A binder at this site on profilin-1, an actin-binding protein from Caenorhabditis elegans, faces a mixed chemical problem. Nonpolar side chains on the target's strands lie among lysines, arginines and glutamates, and any polar group covered along with them needs a partner to replace the water it loses.

The target sequence: MSGWNAYIDTMTAAAPSIKRCAIVGAADGSVWARTEADNVFKASEEELKTFVALFNDVTQVPAKGADIEGVHYVVPRTEESLIFGKKENTGFFAVKTKSAVLIAVYEGPNEVAAQVRKAVESMQTYLNNAGY

The starting binder, a nanobody: EVQLVESGGGLVQPGGSLTLSCAASGFTFDDYALAWYRQAPGKKRELVAGISSGGDTVYMDSVKGRFTISRDNAKNSVYLQMNSLRAEDTAVYYCAAPSPEDTGFDYWGQGTLVTVSS

Here is the predicted structure of the unmutated complex.
Amino acid sequence: MSGWNAYIDTMTAAAPSIKRCAIVGAADGSVWARTEADNVFKASEEELKTFVALFNDVTQVPAKGADIEGVHYVVPRTEESLIFGKKENTGFFAVKTKSAVLIAVYEGPNEVAAQVRKAVESMQTYLNNAGY
Amino acid sequence: EVQLVESGGGLVQPGGSLTLSCAASGFTFDDYALAWYRQAPGKKRELVAGISSGGDTVYMDSVKGRFTISRDNAKNSVYLQMNSLRAEDTAVYYCAAPSPEDTGFDYWGQGTLVTVSS
């Protein structure tokens, strides 16, 4: 339970609509933990490196959207440490901590999206307070 | 006050075309992504197409190649050109915008009905 996988379990339990998620290094997109098995988070290291670099200037992201797991999402808006995207009945939330980016991919309408955001932001706060 | 007003719905035969329009007011239109959603009877509302503030687009798979979303920032308007319409495209279509305080497309118009029937 001391591994990064416990944090994956915590987020998926807090928001059951999360289908896949990962914790990746903010500097390079390296995977620290992810959902596995039937719900494997399939983003390549090259895609993740590109993705985490979006946090270097979030103001540019709404104009071009974002790609995760080979899927293109429209990004309605951003916040300093938050990027989220929408496609069909799916979406993602990504939040940056001091050292990491938390990524959650979910299914459901906007009402479900609020639960997913809360789960990722709660973990963001926890990790920031722990120095990560 | 944010307002989104859809128009352009109607009855059309399969294979036909319609253009939906959405006039927006009450927010800085240029800064926001906009979207079209639809809801068929007995179905959940689904995102049909989205357009970012910079003009990047996303489409649901079943409409890709048939529908085109566009925006005209000078007119504060977003459009959905629907070509090669099918019976399964029958739905109420909603224009949507994100709220500044939320994480989705939370502002909605009243909807415009599109019926595709022979």
């Amino acid at each position: 339970m001391s591994g990064w996988n416990a944090y994956i379990d915590t987020m998926t339990a807090a928001a059951p609509s999360i289908k896949r998620c990962a914790i990746v290094g903010a500097a390079d997109g390296s995977v620290w933990a992810r959902t596995e098995a039937d719900n494997v988070f399939k983003a390549s290291e090259e895609e993740l490196k590109t993705f985490v670099a979006l946090f270097n200037d979030v103001t540019q992201v709404p104009a071009k959207g974002a790609d995760i797991e080979g899927v293109h999402y429209v990004v309605p808006r951003t916040e300093e440490s938050l990027i989220f995207g929408k496609k069909e009945n799916t979406g993602f939330f990504a939040v940056k901590t001091k050292s990491a980016v938390l990524i959650a991919v979910y299914e459901g309408p906007n009402e479900v999206a609020a639960q997913v955001r809360k789960a990722v932001e709660s973990m963001q706060t926890y990790l920031n307070n722990a120095g990560y | 006050e944010v307002q989104l007003v859809e128009s352009g719905g109607g009855l059309v035969q399969p294979g036909g075309s319609l253009t939906l329009s959405c006039a927006a007011s009450g927010f800085t239109f240029d800064d926001y992504a906009l979207a079209w959603y639809r809801q068929a009877p007995g179905k959940k509302r689904e995102l049909v197409a989205g357009i970012s503030s910079g003009g990047d687009t996303v489409y649901m798979d079943s409409v890709k190649g048939r529908f085109t979303i566009s925006r005209d920032n000078a007119k504060n308007s977003v459009y959905l050109q629907m070509n090669s319409l099918r019976a399964e495209d029958t739905a109420v279509y909603y224009c949507a915008a994100p709220s500044p305080e939320d994480t989705g497309f939370d502002y909605w118009g009243q909807g415009t009905l599109v019926t595709v029937s022979s």

Every structure and binding outcome here comes from computation, and nothing is measured. Numbering runs sequentially along each chain and follows no antibody scheme. Each round makes substitutions in the baseline, the best design so far.

Round 1 is A33G+D102G+T103Y. In the binder's CDR1, Ala33 rests on target Pro76. In CDR3, the Asp102 backbone hydrogen-bonds to target Arg77, and Thr103 lies against target Phe93 and Arg117. Here's what the combination does to this binder: it lowers predicted affinity. The variant has no reliable pose, so contacts cannot tell us which substitution is responsible.

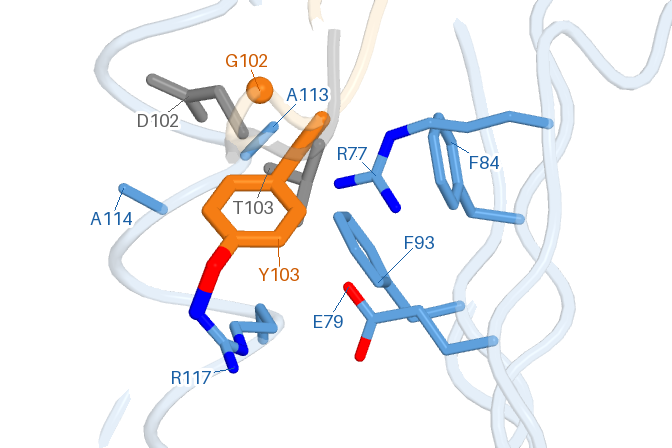
T103Y and D102G near target Arg77, Phe93 and Arg117, with old side chains gray, new ones orange and target residues blue. Each close-up shows one of several predicted models, with close polar atoms joined by dashes; a bond that most other predictions lack is treated as absent in the text.

Round 2, D102G+T103W, again removes the side chain of Asp102, whose backbone bonds to target Arg77, and puts an indole where Thr103 meets target Phe93 and Arg117. Against the target, this variant is predicted to perform worse than the baseline. Its placement is uncertain; perhaps the loop, as it stands, cannot seat so large a ring.

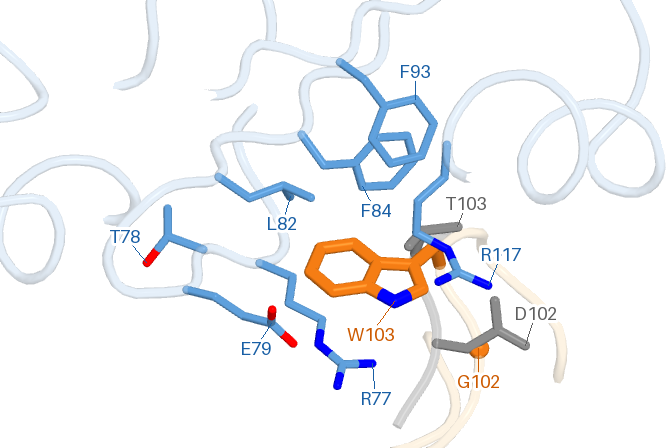
T103W and D102G near target Arg77, Leu82, Phe84, Phe93 and Arg117.

Round 3 is P100Y+D102G+T103Y. Binder Pro100, like Asp102, bonds to target Arg77 through its backbone, while Thr103 touches target Phe93 and Arg117. The computed outcome, compared with the baseline, is a loss. No dependable pose emerges. Replacing the rigid proline with tyrosine is apparently not enough to accommodate the other substitutions.

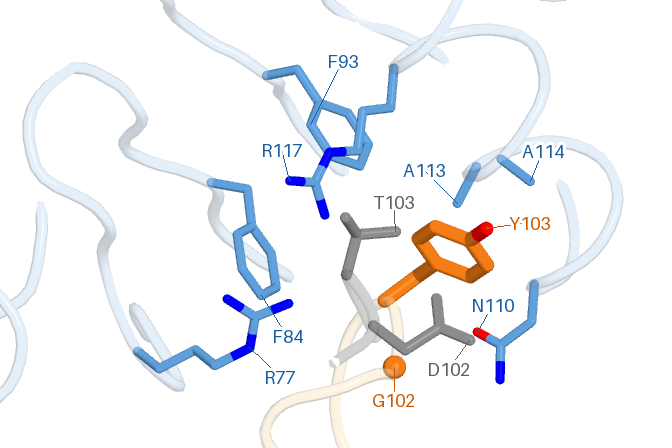
T103Y and D102G beside target Arg77, Phe84, Phe93 and Arg117.

Round 4, S99R+T103Y, adds a positive charge at Ser99, another backbone partner of target Arg77, and enlarges the residue facing target Phe93 and Arg117. Here is the call for this pair: predicted binding is down. With no trustworthy pose, the cause remains open, and the starting design is still the baseline.

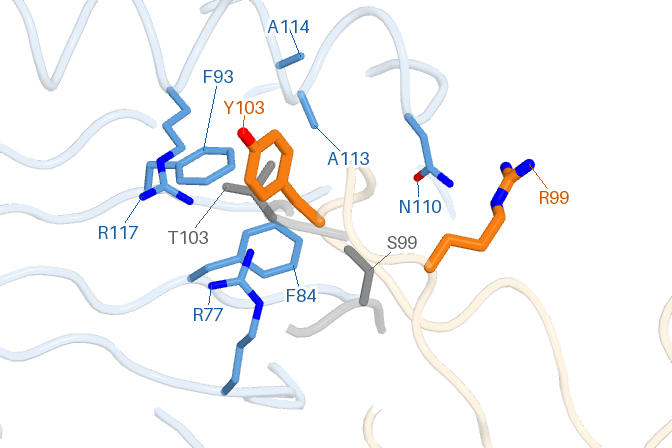
T103Y and S99R with target Arg77, Phe93 and Arg117.

Round 5 rewrites a stretch of CDR3 with S99E+P100G+E101S+D102G+T103Y. Ser99, Pro100 and Asp102 offer their backbones to target Arg77, Glu101 grazes it, and Thr103 meets target Phe93 and Arg117. Note on this set: predicted binding goes up, and it becomes the baseline.

Tyr103 now lies against target Phe93, Asn110, Ala113 and Ala114. The Gly100 backbone bonds to target Arg77 and the Gly102 backbone to target Arg117, while Ser101 brushes both and Glu99 has no lasting partner. Binder Val58 also gains contact with target Tyr73. D102G+T103Y appears in the losses of rounds 1 and 3 too, so context matters. Added flexibility at 100, or removal of the charge at 101, may let the loop seat the ring.

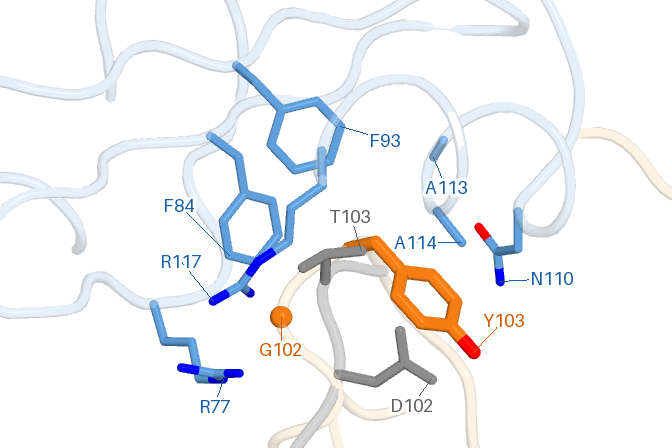
T103Y and D102G among target Arg77, Phe93, Asn110, Ala113, Ala114 and Arg117.

Round 6 is E99T+S101G+G102D. Glu99 has no steady contact, Ser101 skims target Arg77 and Arg117, and the Gly102 backbone bonds to the latter. Placed in the baseline, these substitutions shift modelled binding very unfavorably, leaving no credible pose. The rebuilt loop may need glycine's backbone freedom at 102, though this round does not isolate that position.

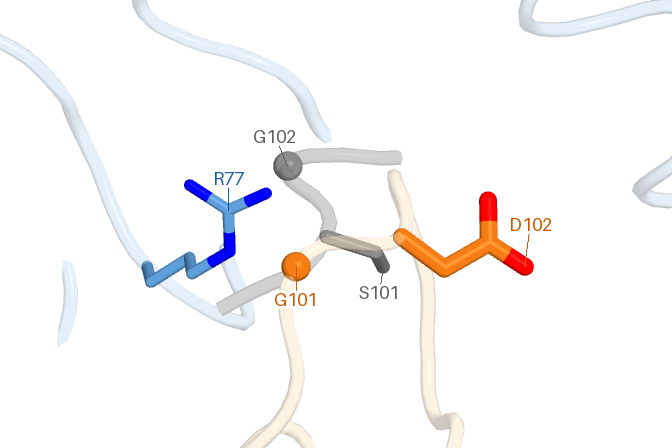
G102D and S101G near target Arg77, with the old binder overlaid on the new pose.

Round 7 moves to CDR2 with S52G. Ser52 sits against target Ala63 and hydrogen-bonds to its backbone. Here's what S52G does to this binder: it greatly raises predicted affinity, and it is carried forward.

Gly52 itself only grazes target Pro62 and Val74, but its neighbor Ser53 now hydrogen-bonds to the backbone of target Pro62 and Ala63, including a backbone-to-backbone bond with Pro62. Removing the side chain probably lets the two loops fit more closely. A residue can make a respectable contact and still obstruct a better arrangement.

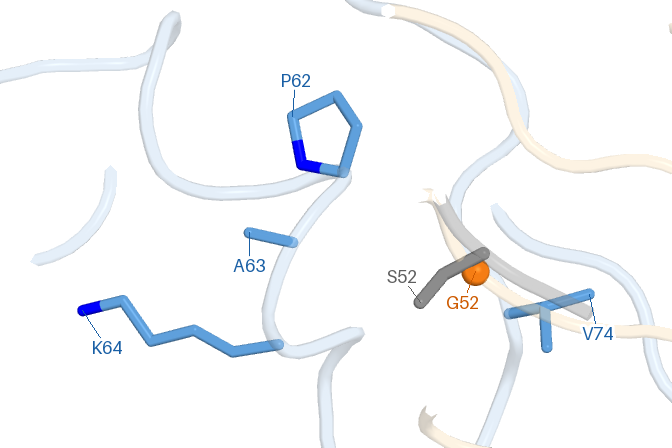
S52G beside target Pro62, Ala63, Lys64 and Val74.

Round 8, E99K, reverses the charge of a CDR3 residue with no persistent target contact. The variant is predicted to perform on par with the baseline and is not kept. Lys99 finds no partner either, and binder Asp56 loses its packing against target His72. Charge at 99 seems to matter little here.

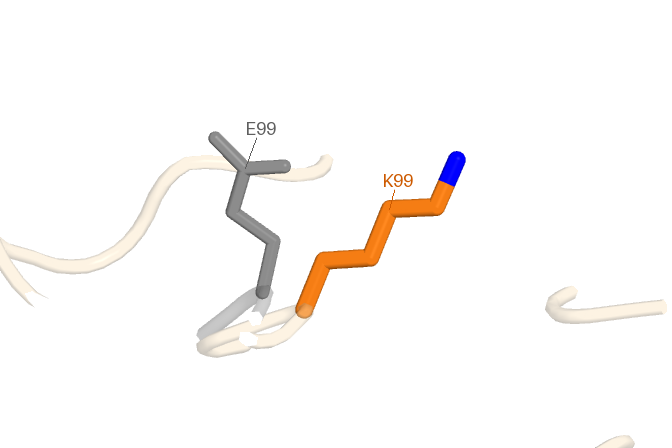
E99K, with no target residue close enough to draw.

Round 9 is G55D+E99K. Gly55 in CDR2 lightly touches target Ala63, while Glu99 remains unengaged. The computed outcome, relative to the baseline, is a large loss, with no settled pose. Because E99K alone is neutral, suspicion falls on G55D. This turn may require a conformation that glycine adopts easily, or it may not tolerate another carboxylate beside binder Asp56.

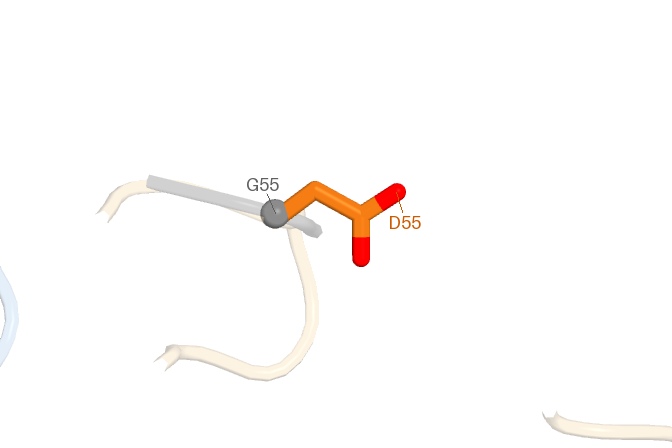
G55D, with the old binder overlaid on the new pose and no target residue near enough to draw.

Round 10, D106S, removes a CDR3 charge in only glancing contact with target Asn110. Here is the call for D106S: predicted binding is far down. Ser106 has no stable target contact, and changes spread across the interface. Binder Ala33 and Ser53 lose hydrogen bonds to the backbone of target Pro76 and Pro62, respectively, and Val58 leaves target Lys87. New contacts, from binder Lys44 to target Pro109 and from the CDR3 backbone to target Arg77, evidently do not compensate. Asp106 may help hold the binder's shape.

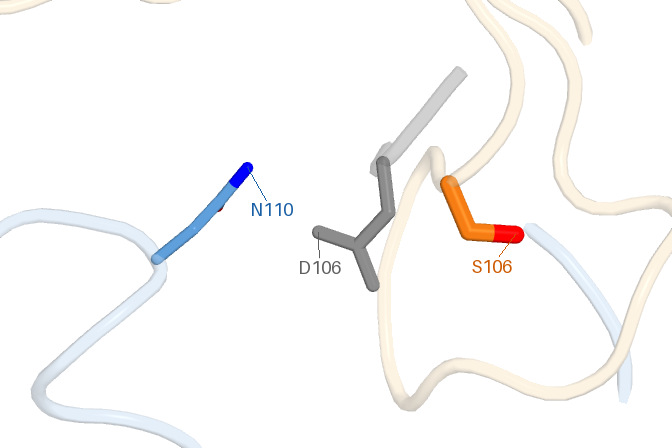
D106S next to target Asn110.

Round 11 is D31T+L34M+I51V. In CDR1, Asp31 brushes target Pro62 and Pro76, and Leu34 has no steady target contact; in CDR2, Ile51 just reaches target Val74. Note on this trio: modelled binding goes up, and all three join the baseline. The new residues are as peripheral as the old, and binder Gly100 and Ser101 lose backbone bonds to target Arg77 and Arg117, respectively. The contacts do not explain the gain.

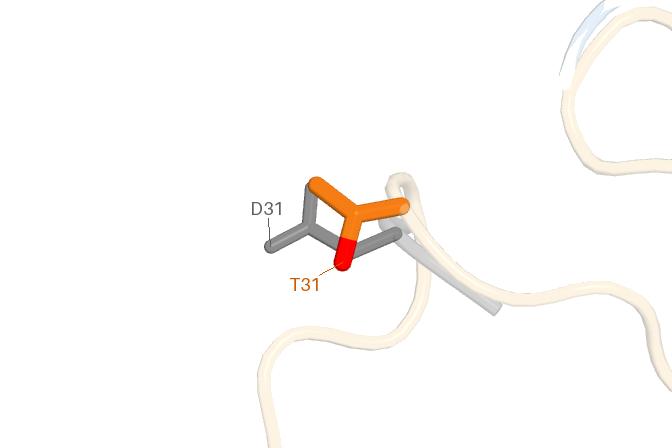
D31T, with no target residue within drawing distance.

Round 12 is Y32L+S53I+V58L+Y103D+F105Q. Tyr32 leans on target Arg77, Ser53 bonds to target Pro62 and Ala63, and Val58 covers target His72, Tyr73, Val74 and Lys87. Tyr103 contacts target Ala113 and Ala114, while Phe105 lies on target Val74, Pro76 and Lys86 and bonds through its backbone to Asn110. Placed in the baseline, the set shifts predicted binding sharply for the worse, and no reliable complex results. Losing three aromatic rings, two of them to polar groups, plausibly strips away nonpolar packing, but no single substitution can be blamed.

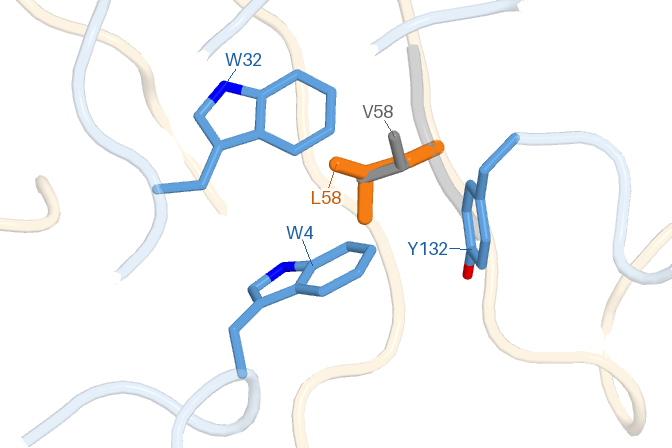
V58L with target Trp4, Trp32 and Tyr132, the old binder overlaid on the new pose.

Round 13 is S53T+G54A+E99R+G100E+S101T. Ser53 and Gly54 bond to the target backbone at Pro62 and Ala63. Glu99 is unengaged, Gly100 grazes target Arg77, and Ser101 grazes target Arg77 and Arg117. Here's what the set does to this binder: it slightly raises predicted affinity, giving a new baseline.

Thr53 keeps hydrogen bonds to the same target residues and adds packing against Pro62, while Ala54 rests on target Ala63. The backbones of Arg99, Glu100 and Gly102 now bond to target Arg77, and Thr101 stays marginal. Binder Pro98 loses its bond to that arginine, and Gly102 its bond to target Arg117. The extra methyl groups in CDR2 may help, but their effect cannot be separated from the exchanges in CDR3.

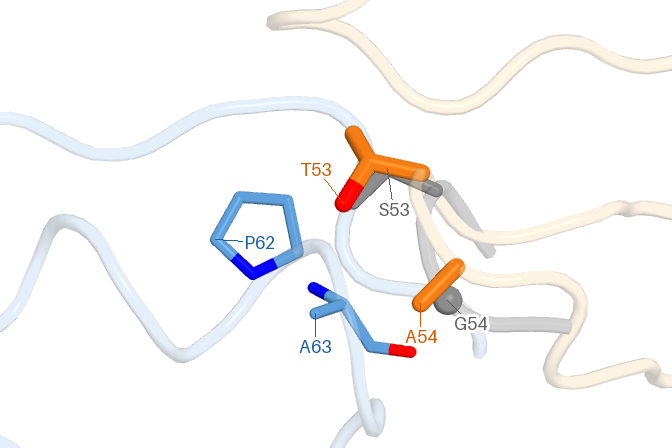
S53T and G54A beside target Pro62 and Ala63.

Round 14, Y59E, puts an acid in CDR2 where Tyr59 skims target Lys87. Against the target, the variant is expected to perform about as well as the baseline, which stays unchanged. Glu59 forms no salt bridge and still only skims the lysine. Elsewhere, the Thr101 and Gly102 backbones gain bonds to target Arg117, and Tyr103 trades that residue for target Asn110. Mere proximity of opposite charges appears insufficient.

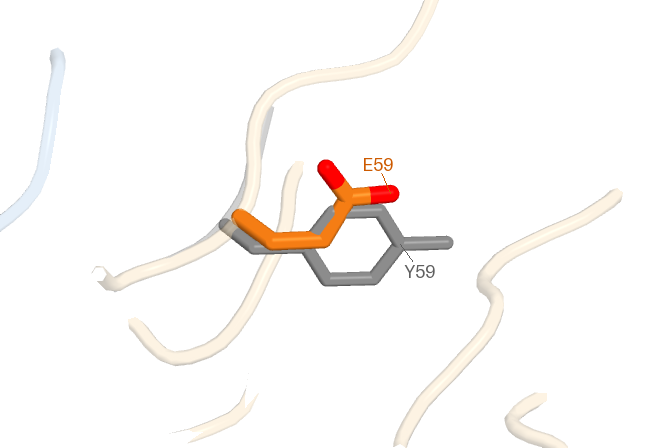
Y59E, with no target residue close enough to show.

Round 15 is G52K+G102T. Gly52 lightly contacts target Pro62, Ala63 and Val74, and the Gly102 backbone bonds to target Arg77. The predicted outcome, set against the baseline, is a heavy loss, without a dependable pose. Crowding by lysine would fit the preference for glycine over serine at 52, although branched threonine may also strain CDR3.

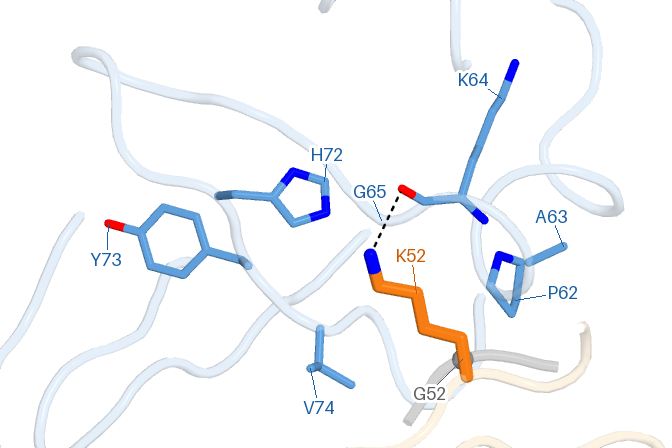
G52K among target Pro62, Ala63, Lys64, His72 and Val74.

The best design is therefore that of round 13, which builds on rounds 5, 7 and 11. It is predicted to bind far better than the start, and its interface is modelled with confidence.

Its sequence: EVQLVESGGGLVQPGGSLTLSCAASGFTFDTYAMAWYRQAPGKKRELVAGVGTAGDTVYMDSVKGRFTISRDNAKNSVYLQMNSLRAEDTAVYYCAAPRETGYGFDYWGQGTLVTVSS

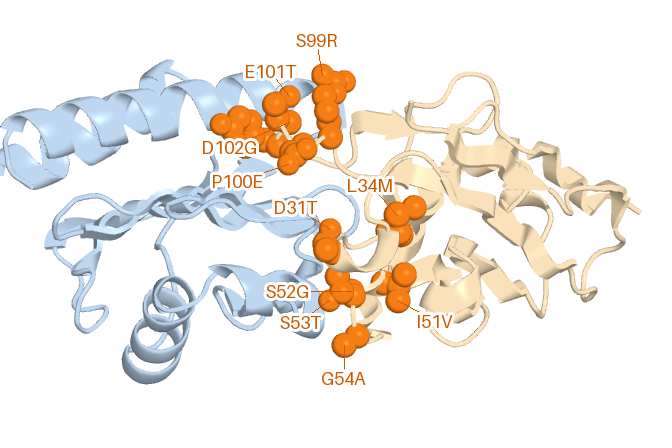
The whole final complex, with the target pale blue, the binder pale orange and side chains that differ from the start as orange spheres.

What does this target want? The predictions favor a CDR2 that fits closely against target Pro62 and Ala63, with glycine at binder position 52, serine or threonine at 53, and a small residue at 54. They favor nonpolar cover for the strands: binder Tyr103 on target Leu82, Phe84 and Phe93, Phe105 on target Val74, Lys86 and nearby Pro76, and Val58 along target His72 to Val74. The tyrosine succeeds only alongside a reworked 99 to 102 stretch. That stretch holds target Arg77 through its backbone, with glycine at 102 in every improved design and either charge tolerated at 99.

Binder Ala33 on target Pro76, Asp56 on target His72, and framework Leu47, Met60 and Asp61 along target Lys86 to Glu88 also carry the interface, though none is tested alone. The predictions argue against bulk at 52, aspartate at 55, and replacing the interface aromatics together. They also favor keeping Asp106, which appears to matter much more than its faint contact with the target suggests.